# Swapping side chains in a minibinder against pyridoxamine 5'-phosphate oxidase

The target is pyridoxamine 5'-phosphate oxidase from an unclassified Acidobacteriota bacterium, possibly a single domain of it.

Target sequence: MIKQLSQEQSRELLRKCRIGRLGCIAGDEPYVVPVSYIFDGECAYMHSLPGHKIYAMRAHPRACLQVDEIEDDLRWKSVLAFGHYEEITNQDERARALAFLLSRFPQLTPVESFIVEDAGAPAPIVFRIRISRLTGICEGD

Starting binder sequence: SREAQLRKLAEKASKGNKNAIAILLYALEPMDNEEILQALINVFKDEELRKSFAEKAKGTKYAEKVEEKLKEIEEKIKEQ

Predicted complex (target, then binder):
């Protein structure tokens, strides 16, 4: 039987997961990519090199982060976190977000090499999805 | 490894990279992530690296807080 997760259960799954699917609007197309993130209770933090998803979210900042925990066909949870893209450009705020992300990245993402790159290369984009609405569903007894 | 990545960050900070100095300070600041803290203790057992980081931080707005956190790290090094 399929049920709704409570807001608390949805937040719990979002905090637990490390990898999700980030959906954004790229022109008139949906665009979905896997992302590593860390959730602070209100926002999901990420970083990226400049690229298609960044340009899409700068143009149209609505985004959705999906996470799940799937044991089998009959036992699973899925959460959608709807919100908007916020690029972090203040130097102190950026450094805090990167330090927060660093607690996760050595295990999850190959992007750590450009955290320290300075000269001649693009700086990493640090951003968050400020979450305004959570929905969660599950199946299982 | 986490320690290897933090060592690369410390090396950049010791050469004056201001982004690296700020990130390293904010990684040190909570002192509540045991894995991060132990990795930074291991990195800063290298006294020359620790001194270079402290010296480069003096030219930034982070100078006072870096000094404070490095004193805490030095105490923990002595305890190990």
């Amino acid at each position: 039987m399929i049920k709704q997760l409570s807001q608390e259960q949805s937040r719990e799954l979002l905090r637990k997961c490390r990898i999700g699917r980030l959906g954004c609007i790229a022109g008139d197309e949906p665009y979905v990519v896997p992302v590593s993130y860390i959730f602070d209770g209100e926002c999901a933090y990420m970083h990226s090199l400049p690229g298609h998803k960044i340009y899409a979210m700068r143009a149209h900042p609505r985004a959705c982060l999906q996470v799940d925990e799937i044991e089998d066909d009959l036992r699973w949870k899925s959460v959608l976190a709807f919100g908007h893209y916020e690029e972090i450009t203040n130097q102190d705020e950026r450094a805090r977000a990167l330090a927060f992300l660093l607690s996760r990245f050595p295990q999850l993402t190959p992007v750590e090499s450009f955290i320290v790159e300075d000269a001649g290369a693009p700086a990493p984009i640090v951003f968050r999805i400020r979450i305004s609405r959570l929905t969660g569903i599950c199946e299982g007894d | 490894s986490r320690e290897a990545q933090l060592r690369k960050l410390a090396e950049k900070a010791s050469k004056g990279n201001k982004n690296a100095i700020a990130i390293l300070l904010y990684a040190l600041e909570p002192m509540d992530n045991e894995e991060i803290l132990q990795a930074l203790i291991n990195v800063f057992k290298d006294e020359e690296l620790r001194k270079s980081f402290a010296e480069k931080a003096k030219g930034t707005k982070y100078a006072e807080k870096v000094e404070e956190k490095l004193k805490e790290i030095e105490e923990k090094i002595k305890e190990q």

Every structure and effect on binding described here comes from computer prediction, with nothing measured.

## 1. Positions 2, 5 and 9

The starting design is our first template, meaning the best design so far. This candidate makes three swaps in its first helix: arginine 2 to glutamine, glutamine 5 to glutamate and leucine 9 to glutamine. Arg2 hydrogen-bonds to the backbone of target Leu102 and rests on Pro106. Gln5 grazes the target, and Leu9 packs against target Ile115.

In this variant, predicted recognition of the target is far poorer, and no reliable pose emerges. A polar group replacing Leu9 may be costly, but the swaps cannot be judged separately. The template stays.

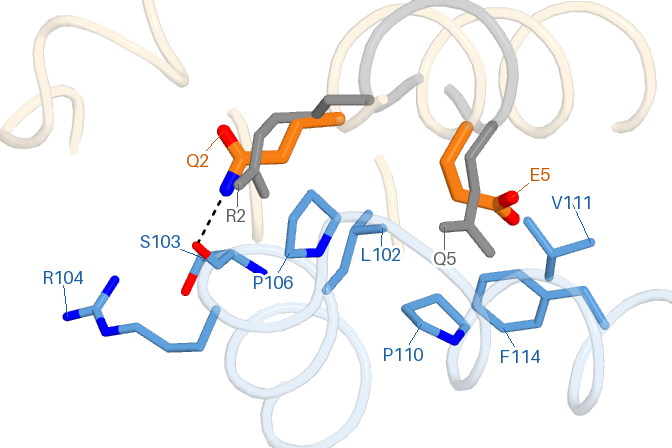
Glutamine 5 to glutamate and arginine 2 to glutamine near target Leu102, Pro106 and Val111, with old side chains gray, new ones orange and target residues blue. Only one of the repeated predictions is pictured each time, with dashes for its possible hydrogen bonds; only those that persist from model to model count as bonds in the text.

## 2. Positions 5, 17 and 22

The swaps are glutamine 5 to arginine, asparagine 17 to histidine and alanine 22 to tryptophan. The old residues only brush the target: Gln5 around Leu102 and Pro106, Asn17 at Val116, and Ala22 at Ala95.

The predicted verdict on binding is much worse, with no dependable placement of the binder. Every replacement is larger, so crowding is plausible, though we cannot say where.

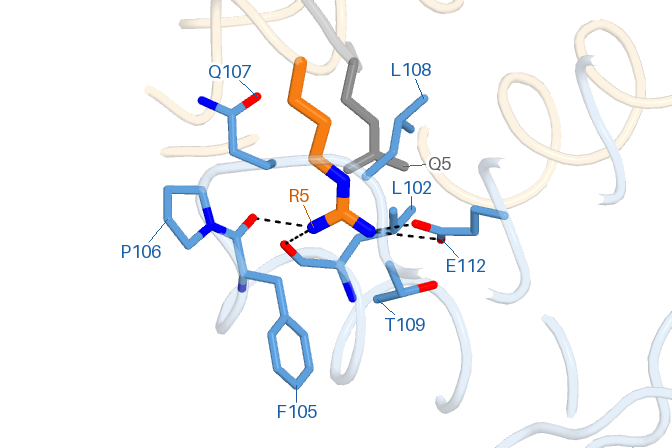
Glutamine 5 to arginine near target Leu102, Pro106 and Glu112.

## 3. Position 22

Alanine 22 to histidine is tried alone. Ala22, in the binder's second helix, lies just within reach of target Ala95.

In this binder, the swap sharply reduces predicted binding and leaves the pose uncertain. Both candidates with a ring here fare badly, which suggests there is room for only a small side chain.

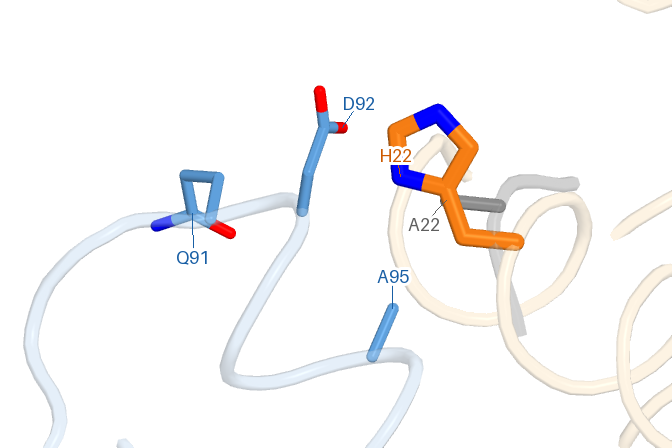
Alanine 22 to histidine beside target Gln91, Asp92 and Ala95.

## 4. Position 27

Further along that helix comes alanine 27 to arginine. Ala27 makes glancing contact with target Ala99.

The swap may render the binder far less potent than the template, according to the prediction, and no convincing complex forms. A long, charged side chain probably fits poorly against this largely nonpolar stretch of target helix.

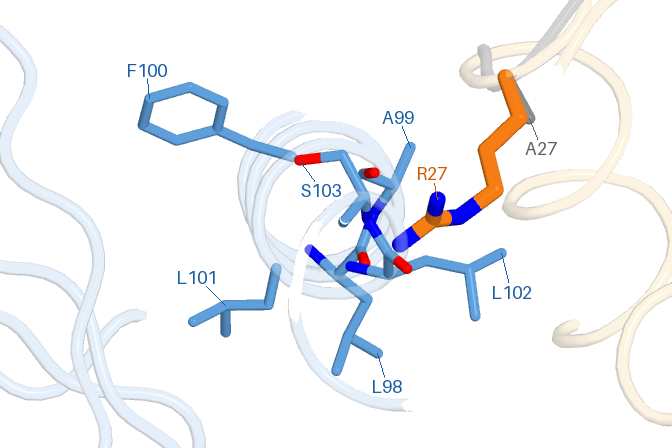
Alanine 27 to arginine, laid onto the template's pose, near target Ala99, Phe100 and Leu102.

## 5. Position 23

This candidate changes isoleucine 23 to tyrosine. Ile23, also in the second helix, nestles against target Ala95 and Leu98.

Applied to the template, the swap strongly disfavors modelled binding. There is no trustworthy pose to inspect, but the rigid ring may be too large for the space, and its hydroxyl could be buried without a partner.

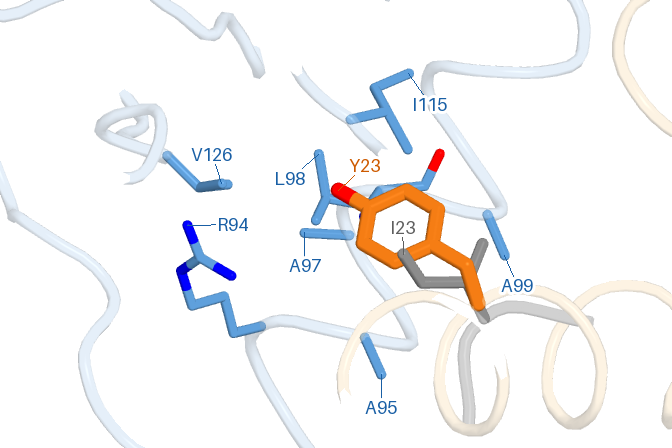
Isoleucine 23 to tyrosine, laid onto the template's pose, near target Ala95, Leu98 and Ile115.

## 6. Position 29

The swap is glutamate 29 to leucine, in the loop after the second helix. Glu29 forms a salt bridge with target Arg96.

Computed recognition of the target is much poorer in this variant, which finds no settled pose. Leucine cannot pair with a positive charge, so losing the salt bridge is the likely cause. The starting design is still the template.

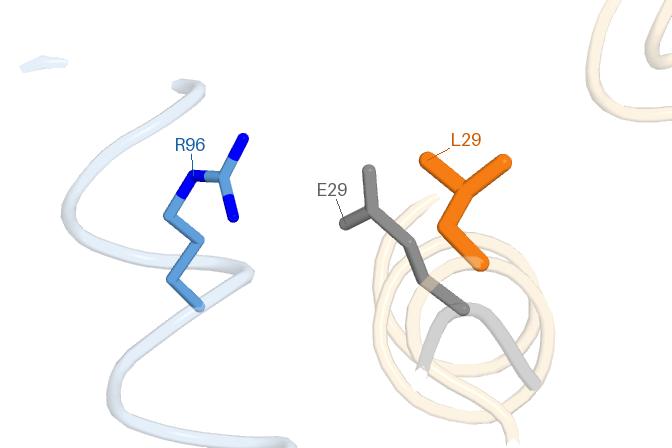
Glutamate 29 to leucine, laid onto the template's pose, opposite target Arg96.

## 7. Position 36

Next is isoleucine 36 to phenylalanine, in the binder's third helix. Ile36 scarcely reaches target Ser103.

The verdict from the prediction is improved binding, and this candidate becomes the template. Phe36 packs against target Leu102 and Ser103. Binder Ile23 gains contact with target Ala99, and binder Met31 with Ala99 and Phe100.

Hydrogen bonds from binder Arg2 to target Leu102 and from binder Tyr26 to target Asp92 drop out. The ring probably fills a gap that isoleucine leaves open, and the added packing seems to outweigh those losses.

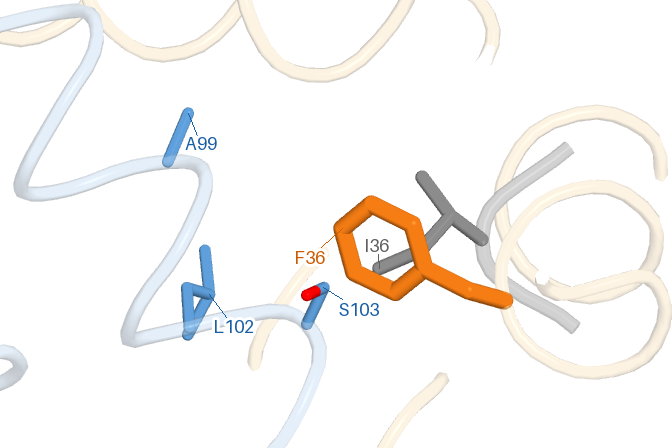
Isoleucine 36 to phenylalanine beside target Ala99, Leu102 and Ser103.

## 8. Position 2

On the Phe36 template, the swap is arginine 2 to tryptophan. Arg2 now hydrogen-bonds to the backbone of target Ser103 and leans on Pro106.

In this binder, tryptophan boosts predicted binding and is carried forward. Trp2 hydrogen-bonds to the backbone of target Leu102 and covers Leu102, Ser103, Arg104 and Pro106, where the target helix gives way to a loop. Binder Met31 also gains contact with target Ser103. Tryptophan likely suits this corner because it combines a hydrogen-bond donor with a broad, flat packing surface.

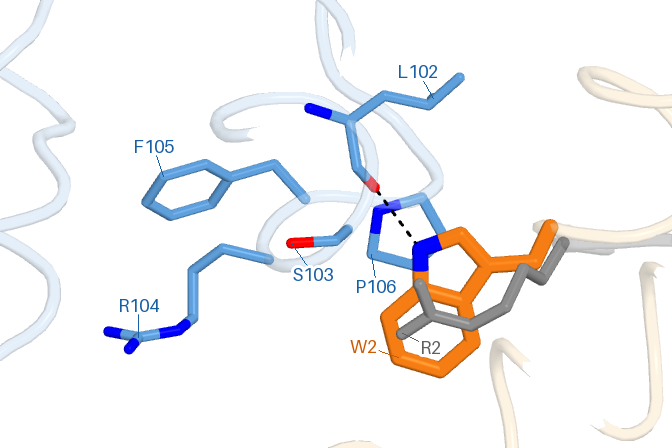
Arginine 2 to tryptophan beside the target stretch from Leu102 to Pro106.

## 9. Position 8

With Trp2 and Phe36 in place, this candidate tries lysine 8 to arginine in the first helix. Lys8 only skims target Glu112.

The swap is predicted to leave the binder about as potent as the template, and is not kept. Arg8 does form a salt bridge with target Glu112. Such a pair may add little if it is exposed, since water already accommodates both charges well.

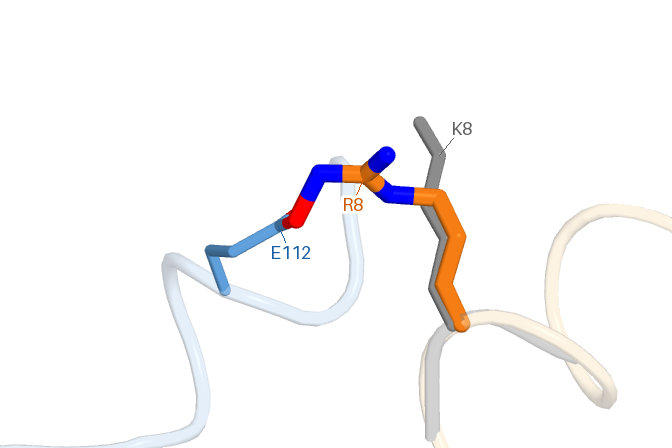
Lysine 8 to arginine opposite target Glu112.

## 10. Position 17

The swap is asparagine 17 to glutamine, in the loop after the first helix. In the template, Asn17 lies against target Ile115 and hydrogen-bonds to Glu117.

Applied to the template, it is roughly neutral for computed binding, so Asn17 stays. Gln17 retains the bond to target Glu117 but gives up the packing on Ile115. The loop apparently accepts either length of amide.

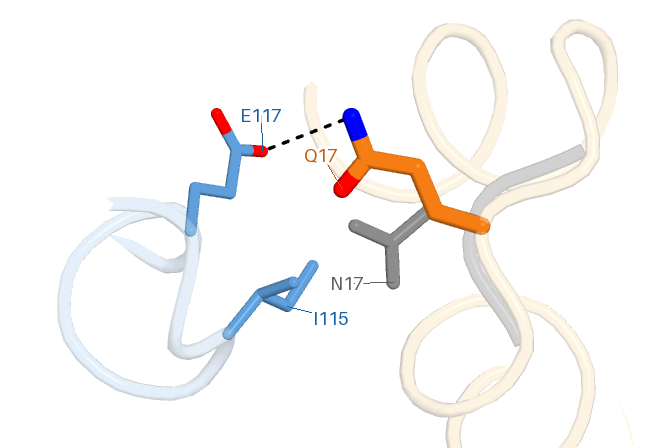
Asparagine 17 to glutamine near target Ile115 and Glu117.

## 11. Position 36

Here the change is phenylalanine 36 to proline. Phe36 sits against target Leu102 and Ser103.

In the proline variant, predicted recognition is far poorer, and Phe36 stays. Pro36 touches target Ser103 but not Leu102, and binder Asn17 loses its hydrogen bond to target Glu117. The shorter reach probably matters, and proline may also disturb the helix because it lacks a backbone NH.

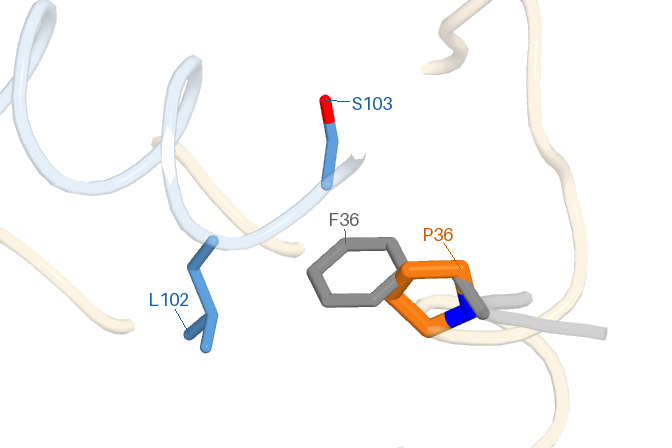
Phenylalanine 36 to proline beside target Leu102 and Ser103.

## 12. Position 19

This candidate changes asparagine 19 to aspartate, in the second helix. Asn19 hydrogen-bonds to target Gln91.

The modelled binding verdict is steady, and the template is unchanged. Asp19 lacks that bond and rests against target Ile115 instead. Either the bond contributes little or the new contact makes up for it.

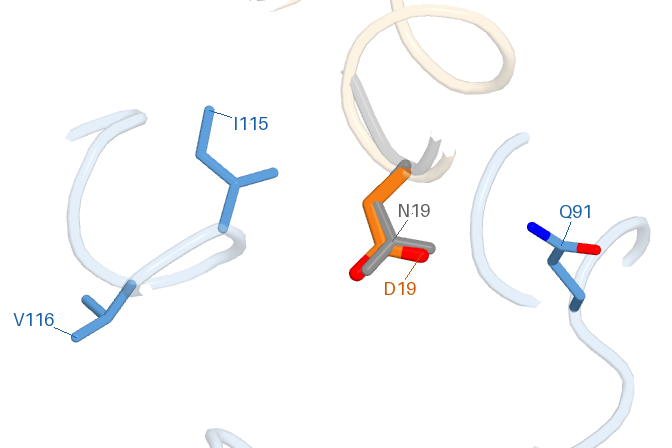
Asparagine 19 to aspartate near target Gln91, Ile115 and Val116.

## 13. Positions 5, 9 and 52

Three swaps come together: glutamine 5 to isoleucine, leucine 9 to isoleucine and serine 52 to glycine. Gln5 and Leu9 now both pack on target Val111, and Gln5 also hydrogen-bonds to its backbone. Ser52, in the fourth helix, has no lasting target contact.

In this binder, the combination strengthens predicted binding, and all three swaps enter the template. Ile5 packs against target Leu102, Pro106, Gln107 and Leu108. Ile9 stays on target Val111, and Gly52 still makes no steady contact.

Binder Lys8 now meets target Leu108, while binder Asn17 and Asn19 hydrogen-bond to the backbones of target Ile115 and Phe114, respectively. Asn17 gives up target Glu117, and binder Ile23 leaves target Leu98 and Ala99. A nonpolar residue at position 5 plausibly suits this mostly nonpolar patch, but no single swap can be credited.

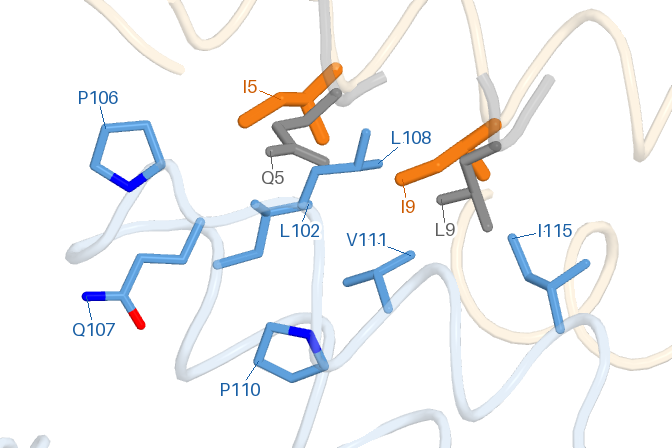
Glutamine 5 to isoleucine and leucine 9 to isoleucine near target Leu102, Pro106, Leu108 and Val111.

## 14. Position 36

On this new template, the swap is phenylalanine 36 to leucine. Phe36 still spans target Leu102 and Ser103.

Leucine is expected to make the binder less potent than the template, and is not kept. Of those two target residues, Leu36 holds only Ser103. Binder Trp2 loses its packing on target Ser103 and Arg104, and binder Met31 leaves target Phe100, although binder Ile23 regains target Leu98. Being hydrophobic seems insufficient here without the ring's reach.

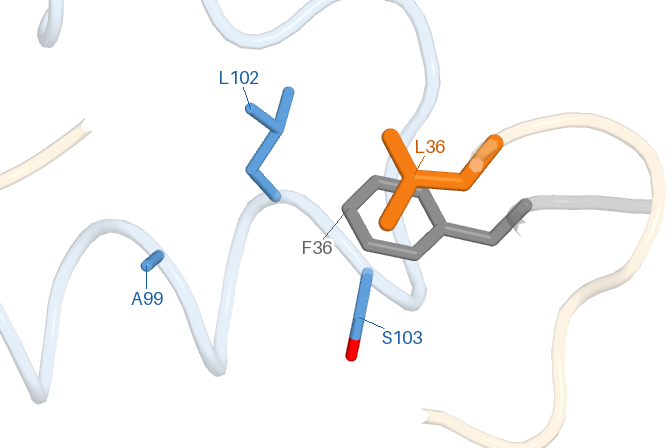
Phenylalanine 36 to leucine beside target Ala99, Leu102 and Ser103.

## 15. Position 26

The swap is tyrosine 26 to isoleucine, in the second helix. In the current template, Tyr26 hydrogen-bonds to target Asp92 and lies across Asp92, Ala95 and Arg96.

Applied to the template, it heavily disfavors predicted binding, so Tyr26 stays. Ile26 packs on target Ala95, Arg96 and Ala99 but misses Asp92. Binder Lys61 and Tyr62 also stop packing on target Asp92, though Lys61 forms a salt bridge with it. Candidate 7 improved while losing the Tyr26 hydrogen bond, so the ring's coverage probably matters beyond its hydroxyl.

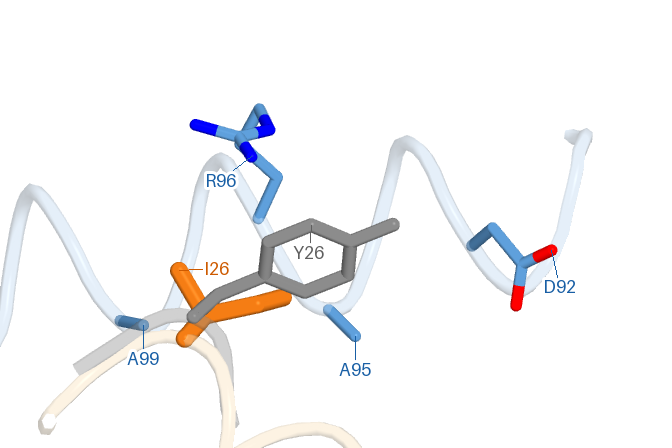
Tyrosine 26 to isoleucine beside target Asp92, Ala95, Arg96 and Ala99.

## 16. Position 36

Phenylalanine 36 to isoleucine restores the starting residue in place of the ring that contacts target Leu102 and Ser103.

In this variant, computed recognition is far poorer, and the template stands. Ile36 reaches Ser103 alone. Binder Met31 loses target Phe100 and Ser103, and binder Asn33 loses its hydrogen bond to the target Ser103 backbone. New contacts from binder Asn17 to target Ile115 and binder Lys61 to target Asp92 do not compensate.

Proline, leucine and isoleucine all miss target Leu102, which suggests that reaching it is much of phenylalanine's value.

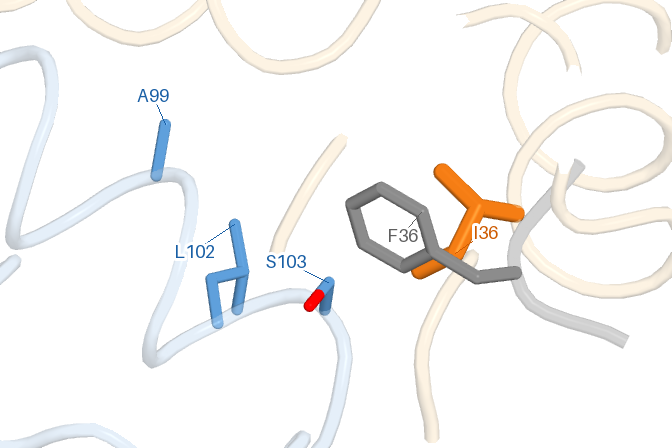
Phenylalanine 36 to isoleucine beside target Ala99, Leu102 and Ser103.

## 17. Positions 20, 23 and 33

The swaps are alanine 20 to arginine, isoleucine 23 to phenylalanine and asparagine 33 to arginine. In the second helix, Ala20 packs on target Ile115, and Ile23 on target Ala95 and Phe114. Asn33, in a loop, hydrogen-bonds to the target Ser103 backbone.

The predicted verdict is much worse binding, with no credible pose, and none of the swaps is kept. Crowding at position 23 would agree with the tyrosine result, but either arginine could also be responsible.

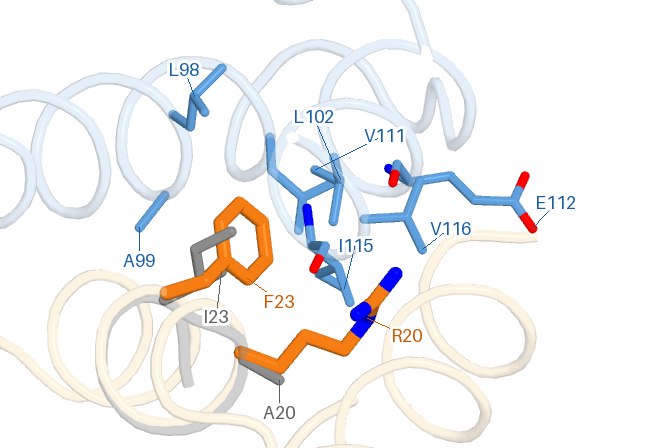
Isoleucine 23 to phenylalanine and alanine 20 to arginine, laid onto the template's pose, near target Leu98, Leu102 and Ile115.

## The best design and what this target wants

The best design is candidate 13, which differs from the start by Trp2, Ile5, Ile9, Phe36 and Gly52. It is predicted to bind far better than the starting design, with a confidently modelled interface.

Final binder sequence: SWEAILRKIAEKASKGNKNAIAILLYALEPMDNEEFLQALINVFKDEELRKGFAEKAKGTKYAEKVEEKLKEIEEKIKEQ

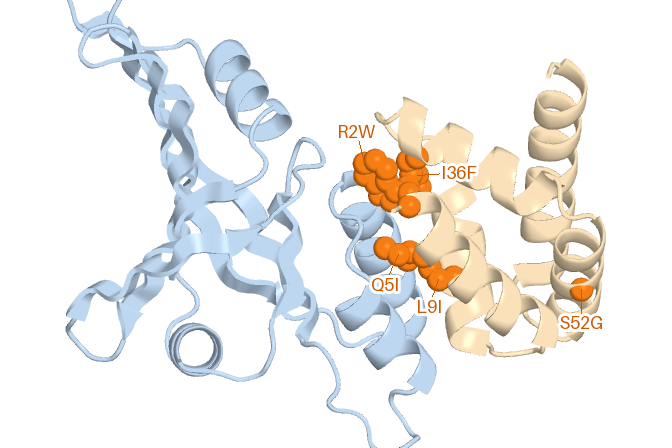
The whole final complex, with the target pale blue, the binder pale orange and side chains that differ from the start as orange spheres.

The predictions favor aromatic cover around target Leu102 and Ser103, supplied by binder Trp2 and Phe36, each supported by a single swap. Binder Met31 and Asn33 add packing and a backbone hydrogen bond nearby. Nonpolar residues at binder positions 5 and 9 appear to suit the patch from target Pro106 to Val111, though that evidence comes from combined swaps.

Around target Asp92 and Arg96, the predictions favor tyrosine at binder position 26 and a negative charge at 29, with binder Lys61 and Tyr62 also contacting Asp92. Between these regions, they favor keeping Ile23 and the small Ala22 and Ala27 in the binder's second helix. Binder positions 8, 17 and 19 tolerate the conservative swaps tried, with no predicted gain.

The changes to avoid, by these predictions, are rings at binder positions 22 and 23, arginine at 27, removing the charge at 29, and trading the ring at 26 or 36 for a smaller aliphatic side chain.